# Tuning a minibinder against a Flavobacteriaceae secretion protein

The starting design is a 67-residue helical minibinder that lies across the strands of a Flavobacteriaceae secretion protein. All structures and binding effects here are computed, not measured, and may be mistaken.

Target: MKTLKNILVGIALIATTLGLHANDARIIVSEENNVTITEENDLVEVSVLNTQQEMFQLLIISPEGKIVFDGFLGNEASLGKQFDFNSAAAGTYKFKFVTGSGATFSYDVTAGN

Starting design: SDARRDAVAKLLRRAVRQARDDPRKQRKLREPSDRFNRYLFRSGGFSAAEEAELAEIERELEEILAQ

Backbone model:
Amino acid sequence: MKTLKNILVGIALIATTLGLHANDARIIVSEENNVTITEENDLVEVSVLNTQQEMFQLLIISPEGKIVFDGFLGNEASLGKQFDFNSAAAGTYKFKFVTGSGATFSYDVTAGN
Amino acid sequence: SDARRDAVAKLLRRAVRQARDDPRKQRKLREPSDRFNRYLFRSGGFSAAEEAELAEIERELEEILAQ
């Protein structure tokens, strides 16, 4: 609970205009394999800290097993991409990452309506 | 149309598979993939401008596949 006391003091000074929006964001993945995934208002944001600057590929697989996205995020030192799930069917999507070195890992992302 | 969107999605997936070991094609696919992103989950109601954009993305993907 030490972190909460520090956050409350900082938020009271700065976050008058931003506090309510911060409470709407949902953190799905926090810095796992240098990947962060968040969701706010059906907008899913993928961020990658890419210190090795290798090519990252992302696949998004629907709850039914259909590949709905397959593309390259790039090879820059910081990668980011947003996906609008407003019109997507509600369910658990799999976000699968494939790196240029051949490593793969995935996360379940509940999104859609 | 949903059919055109789905056709473009299939072309993009094929192009990405072909580019797996080709850094030049990987770079070329970034822009058409980014433009296609807004259509991933769209259901009906495509404007004439959106249909034209989907057709343009389709042609670009076909050109990349042919290289």
């Amino acid at each position: 609970m030490k972190t909460l006391k520090n956050i409350l003091v900082g938020i009271a000074l700065i976050a008058t205009t931003l506090g309510l929006h911060a409470n709407d964001a949902r953190i799905i993945v926090s810095e796992e394999n240098n990947v962060t995934i968040t969701e706010e208002n059906d907008l899913v944001e993928v961020s990658v800290l890419n210190t090795q600057q290798e090519m990252f590929q992302l696949l998004i697989i629907s709850p039914e097993g259909k590949i709905v996205f397959d593309g390259f995020l790039g090879n820059e030192a910081s990668l980011g991409k947003q996906f609008d799930f407003n019109s997507a069917a509600a369910g658990t999507y799999k976000f699968k990452f494939v790196t240029g070195s051949g490593a793969t890992f995935s996360y379940d992302v509940t999104a859609g309506n | 149309s949903d059919a055109r969107r789905d056709a473009v999605a299939k072309l993009l997936r094929r192009a990405v598979r072909q580019a797996r070991d080709d850094p030049r094609k990987q770079r070329k696919l970034r822009e058409p993939s980014d433009r296609f992103n807004r259509y991933l989950f769209r259901s009906g109601g495509f404007s004439a401008a959106e249909e034209a954009e989907l057709a343009e993305i389709e042609r670009e993907l076909e050109e990349i596949l042919a290289q």

The binder's Val16 and Ala19 (helix 1) and Gln26 and Leu29 (helix 2) gather around target Phe72. Further along helix 2, Arg30 and Asp34 form salt bridges with target Glu76 and Lys81. Beyond them, binder Leu40 and Phe41 cover a largely hydrophobic patch that includes target Val68, Phe69, Phe83 and Phe85.

Each variant changes the current lead, initially the starting design, and is compared with it.

1. What does D6N/Q26I do? Asp6 grazes target Lys66, and Gln26 rests on target Met55 and Phe72. Prediction: Affinity is expected to fall sharply. No reliable pose emerges, and the two changes cannot be judged separately.

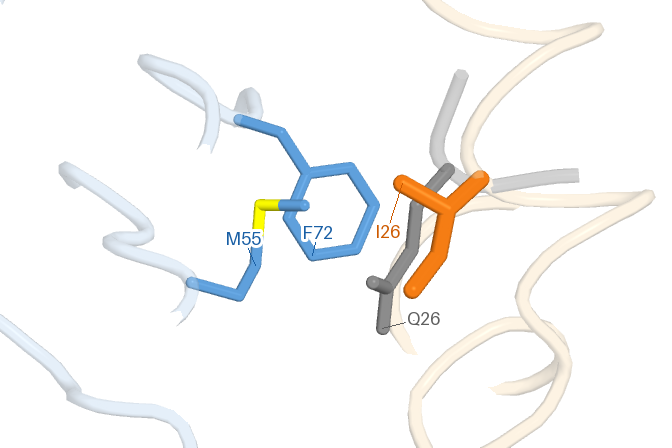
Q26I beside target Met55 and Phe72, with the old side chain gray, the new one orange and target residues blue, as in every close-up. The close-ups each come from a single predicted structure, whose polar contacts are dashed; a bond that most other predictions lack is treated as absent in the text.

2. How does V16T fare? Val16 lies against target Asp70 and Phe72. Prediction: This is a poorer predicted binder. The threonine adds a hydrogen bond to the target's Asp70 backbone and contact with Gly71, so the contacts leave the loss unexplained.

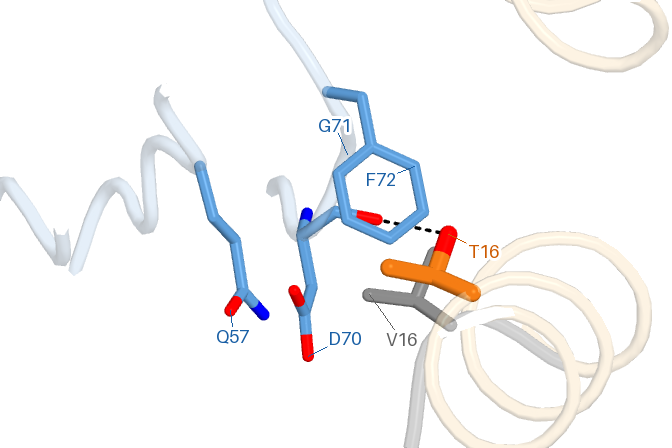
V16T with target Gln57, Asp70, Gly71 and Phe72.

3. What about Q26M, replacing the glutamine on target Met55 and Phe72? Prediction: A large predicted loss, without a dependable pose. Both variants with an aliphatic replacement here have fared badly, so a hydrophobic neighborhood may not be reason enough to remove a polar group.

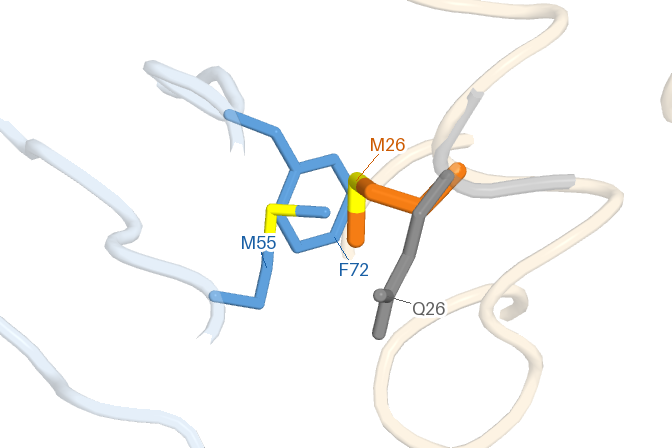
Q26M overlaid on the lead's pose, with target Met55 and Phe72.

4. What happens with R30V? Arg30 forms the salt bridge with target Glu76. Prediction: The change is expected to enhance affinity, and this variant becomes the lead. Val30 gives up the bridge and settles on target Met55, Phe72, Leu73 and Gly74. Burying a compact nonpolar group is probably worth more here than an ion pair competing with water.

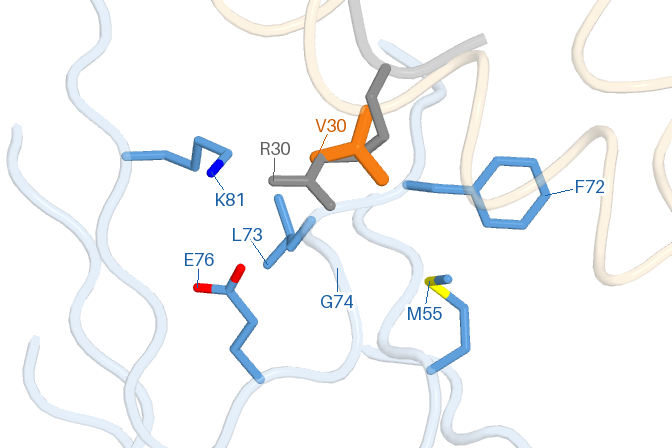
R30V with target Met55, Phe72, Leu73, Gly74, Glu76 and Lys81.

5. How does A9T/P23L compare? Neither Ala9 nor Pro23 consistently touches the target. Prediction: Predicted affinity is much lower, and the pose is uncertain. An effect on the binder's own shape is possible, but the contacts offer no explanation.

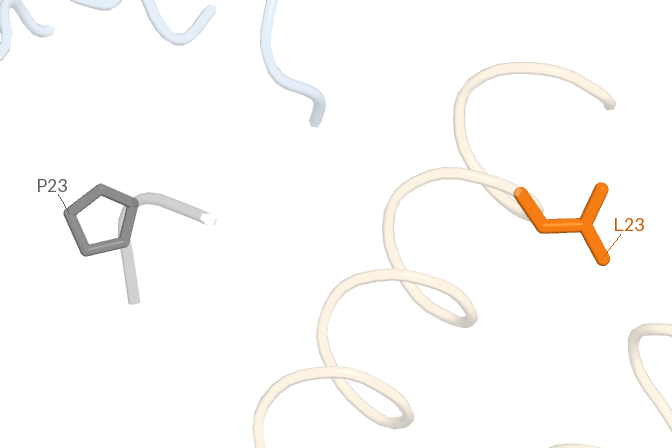
P23L overlaid on the lead's pose, with no target residue near enough to draw.

6. What does L12V do to a helix 1 residue that only brushes target Asp70? Prediction: It is predicted to weaken binding. Val12 keeps the same faint contact, so the cost may lie in valine's poorer fit to a helix.

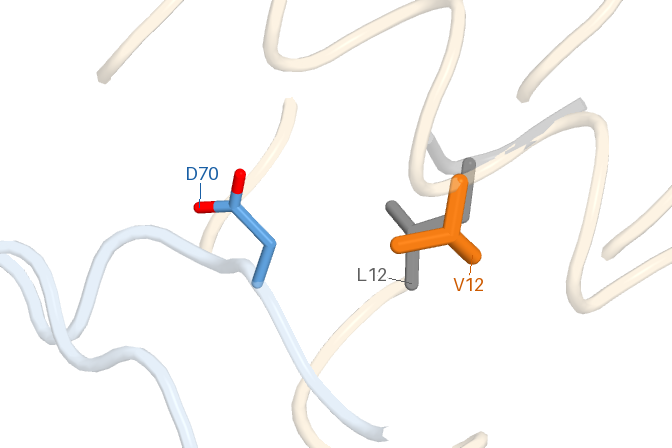
L12V with target Asp70.

7. What comes of L40T? Leu40, late in helix 2, leans on target Phe69. Prediction: A steep predicted loss, with no convincing pose. A short, polar side chain probably covers the aromatic ring less well than leucine.

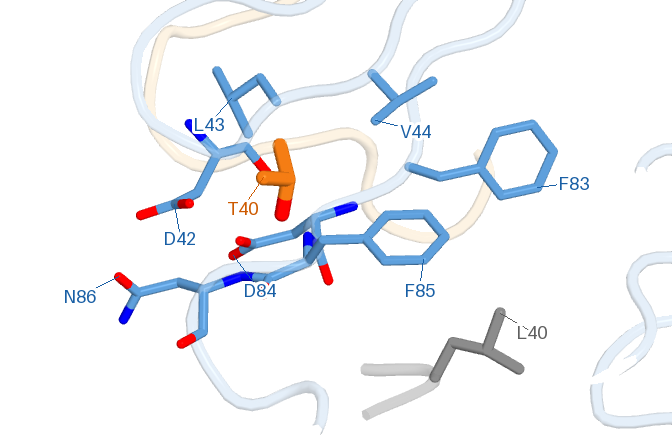
L40T overlaid on the lead's pose, with target Asp42, Leu43, Val44, Phe83, Asp84, Phe85 and Asn86.

8. How does V16T/G45P fare? Val16 meets target Asp70 and Phe72, while Gly45, in a loop, has no lasting target contact. Prediction: Predicted affinity is higher, and both changes enter the lead. Thr16 contacts target Gln57, Asp70, Gly71 and Phe72 and hydrogen bonds to the Asp70 backbone. Pro45 stays off the interface but may stiffen its loop. V16T alone was a predicted loss before Val30 arrived, so the gain could reflect the proline, the new background or the combination.

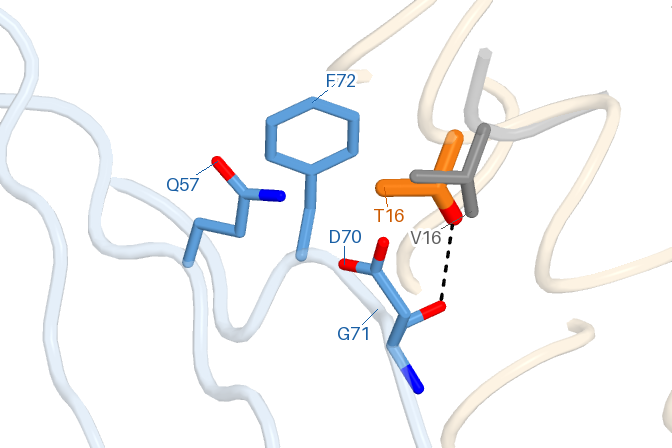
V16T with target Gln57, Asp70, Gly71 and Phe72.

9. What about L12R/A19E? Leu12 skims target Phe69 and Asp70, and Ala19 sits on target Phe72. Prediction: The pair is expected to reduce affinity greatly. Arg12 reaches Phe69, but Glu19 hardly meets Phe72, and binder Val30 loses target Met55. A carboxylate beside the ring may be unwelcome, though neither change is tested alone.

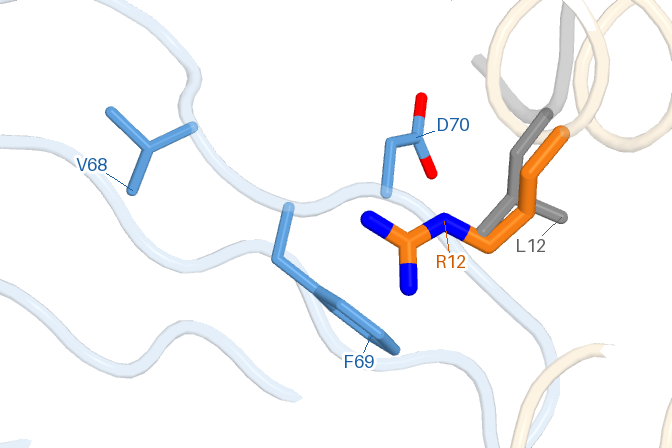
L12R with target Val68, Phe69 and Asp70.

10. What does T16N do? Thr16 spans target Gln57, Asp70, Gly71 and Phe72, with a hydrogen bond to Asp70's backbone. Prediction: A much poorer predicted binder. Asn16 keeps that bond but loses Gln57 and Gly71, and binder Val30 slips off target Gly74. The branched shape shared by threonine and valine may matter more than the bond.

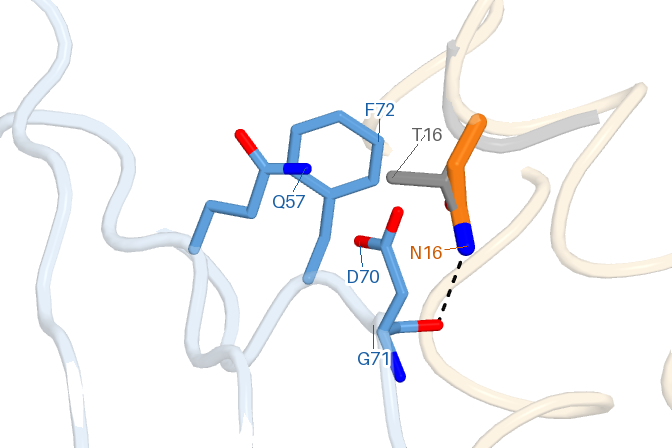
T16N with target Gln57, Asp70, Gly71 and Phe72.

11. How does D34E compare? Asp34 rests against target Lys81 in a salt bridge. Prediction: Predicted affinity is essentially unchanged, and the lead keeps Asp34. Glutamate makes the same contacts, presumably because the flexible lysine accommodates either length.

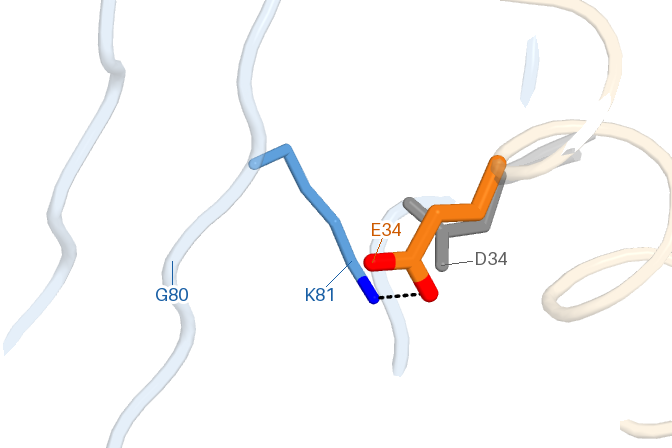
D34E with target Gly80 and Lys81.

12. What follows from Q26P/S33G? Gln26 contacts target Met55 and Phe72, while Ser33 lightly touches target Phe69, Gly71 and Phe72. Prediction: A predicted loss. Pro26 retains both partners, but Gly33 only grazes Phe69, and binder Val30 loses Met55. Proline and glycine can each destabilize a helix, so either could be responsible.

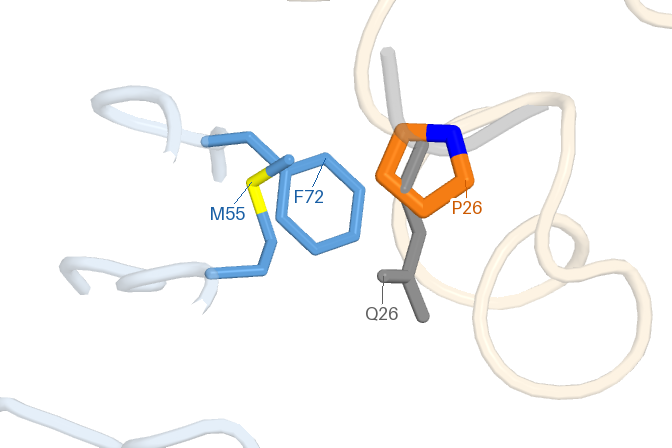
Q26P with target Met55 and Phe72.

13. What about F41L? Phe41, in the loop after helix 2, contacts target Val68, Phe85, Ser87, Ala88 and Tyr93. Prediction: Predicted affinity is lower. Leu41 no longer reaches Ser87 or Tyr93, although lost contact need not be the cause; leucine's shape may simply sit awkwardly here.

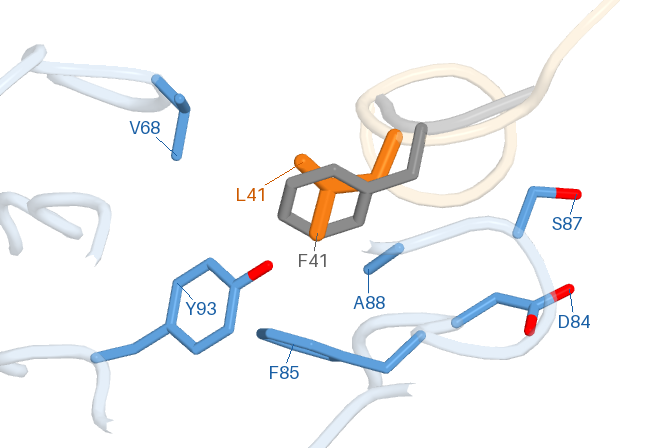
F41L with target Val68, Asp84, Phe85, Ser87, Ala88 and Tyr93.

14. How does S33F/N37V fare? Ser33 lies lightly on target Phe69, Gly71 and Phe72, and Asn37 meets target Phe83. Prediction: The changes are predicted to weaken binding severely, leaving no trustworthy pose. Phenylalanine may crowd the strand, and valine lacks the amide that can pair with exposed backbone, but their effects cannot be separated.

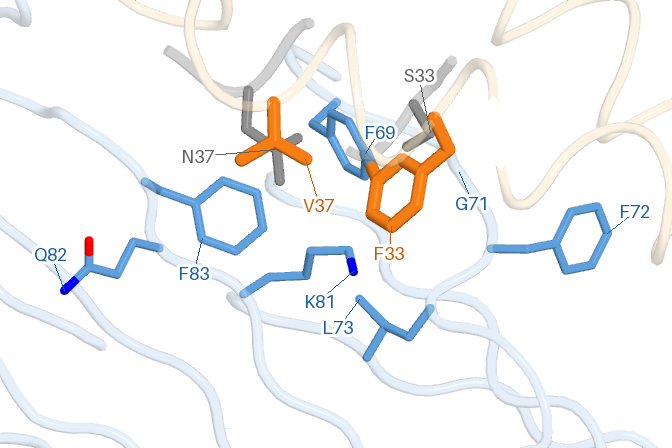
S33F/N37V with target Phe69, Gly71, Phe72, Leu73, Lys81, Gln82 and Phe83.

15. What does L40H do to the leucine on target Phe69? Prediction: Affinity is expected to drop substantially. His40 still touches Phe69 and adds a hydrogen bond to the target's Val68 backbone. Together with L40T, this suggests that burying a polar group here costs more than a hydrogen bond repays.

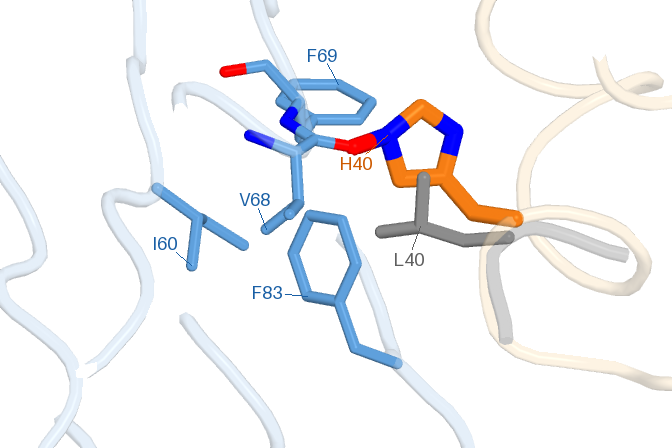
L40H with target Ile60, Val68, Phe69 and Phe83.

16. What happens with V30R in the current lead? Val30 covers target Met55, Phe72, Leu73 and Gly74. Prediction: A large predicted loss. Arg30 restores the Glu76 salt bridge but keeps only Leu73 of those four, and binder Thr16 loses target Gln57. The reversal supports the inference that nonpolar packing matters more here.

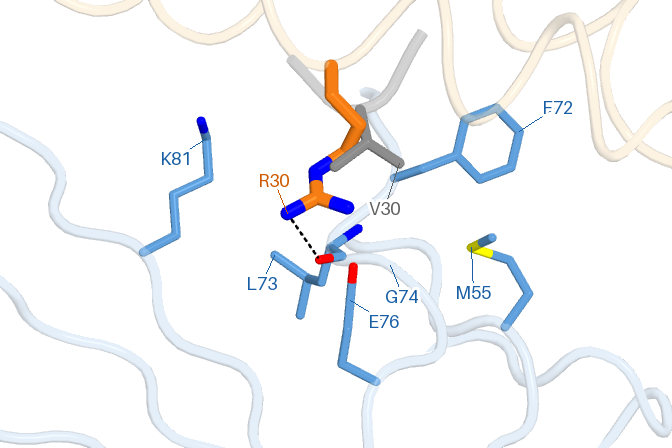
V30R with target Met55, Phe72, Leu73, Gly74, Glu76 and Lys81.

17. And T16A/V30R? Thr16 and Val30 both touch target Phe72, with Thr16 also bonded to the target's Asp70 backbone. Prediction: Predicted affinity is far lower. Ala16 touches only Asp70, while Arg30 meets Gly74 and bridges to Glu76, so both leave Phe72. V30R alone already gives a large predicted loss, leaving alanine's share unclear.

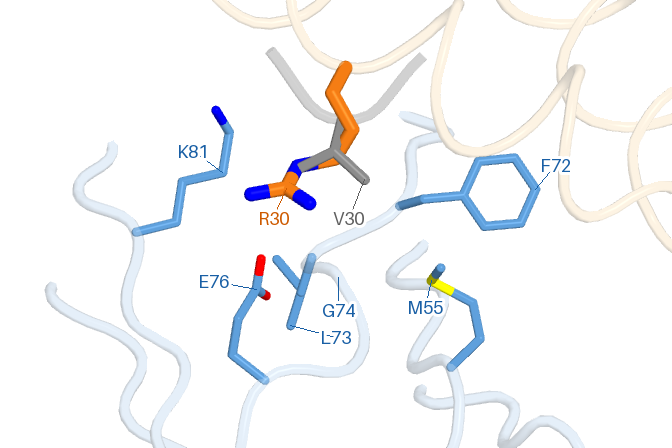
V30R with target Met55, Phe72, Leu73, Gly74, Glu76 and Lys81.

18. What does A9T do alone? Ala9, in helix 1, has no persistent target contact. Prediction: A predicted gain, and Thr9 joins the lead. It only brushes target Val68, but binder Arg13 gains a salt bridge with target Asp70, and binder Ser33 a hydrogen bond to the target's Phe72 backbone. A subtle reseating of the binder may be responsible. This casts suspicion on P23L in variant 5, though that lead was different.

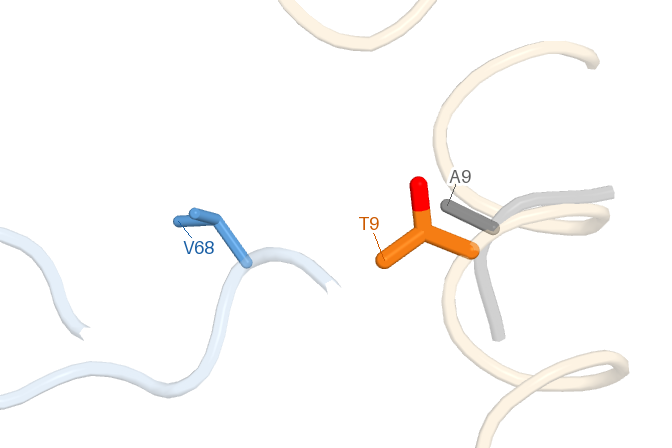
A9T with target Val68.

19. How does F41A compare? Phe41 spreads over target Val68, Phe85, Ser87, Ala88 and Tyr93. Prediction: Predicted affinity is about the same, and Phe41 stays. Ala41 keeps only Phe85, while binder Thr9, Leu12 and Phe36 gain packing against target Val68, Asp70 and Phe69, respectively. These may compensate. Since alanine is tolerated, lost bulk alone cannot explain the F41L result.

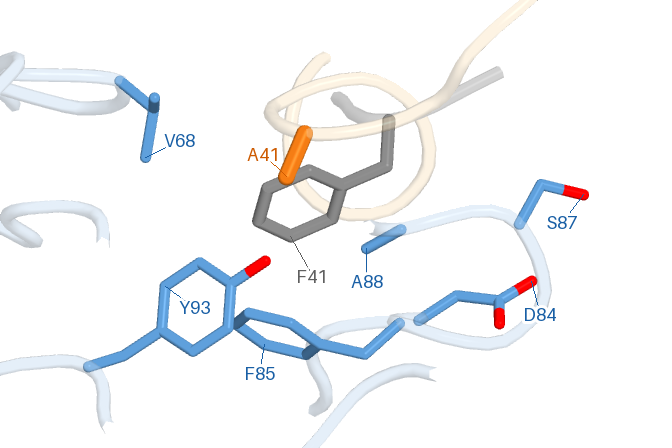
F41A with target Val68, Asp84, Phe85, Ser87, Ala88 and Tyr93.

The best design overall is variant 18, carrying A9T/V16T/R30V/G45P. It is a far better predicted binder than the start, and its interface is modelled with confidence.

Final design: SDARRDAVTKLLRRATRQARDDPRKQRKLVEPSDRFNRYLFRSGPFSAAEEAELAEIERELEEILAQ

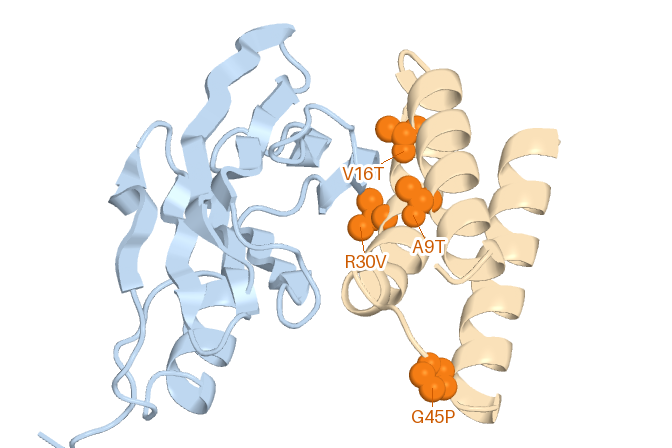
The final complex, with the target pale blue, the binder pale orange and side chains that differ from the start as orange spheres.

The predictions favor a binder that closely surrounds target Phe72, using positions 16, 19, 26, 29 and 30. The clearest preference is for compact, nonpolar valine over arginine at 30, even at the cost of a salt bridge. At 16, threonine is favored over asparagine, though its advantage over valine is unproven. Gln26 fares better than methionine, and Ala19 and Leu29 complete the ring's cover.

Around target Phe69, the predictions favor leucine at binder positions 12 and 40. Polar contacts in the best design come from binder Arg13 to target Asp70, from Ser33 and Asn37 to the target backbone, and from an acid at 34, of either length, to target Lys81. Thr9 appears to help indirectly, while position 41 accepts phenylalanine or alanine better than leucine.

The changes to avoid are polar residues at 40, arginine at 30, asparagine at 16, methionine at 26 and valine at 12. Charge at 19, bulk at 33 and helix-breaking residues within helix 2 are also suspect, but appear only in paired changes. Across these models, an extra hydrogen bond or salt bridge is no guarantee of higher predicted affinity, especially when close packing is lost.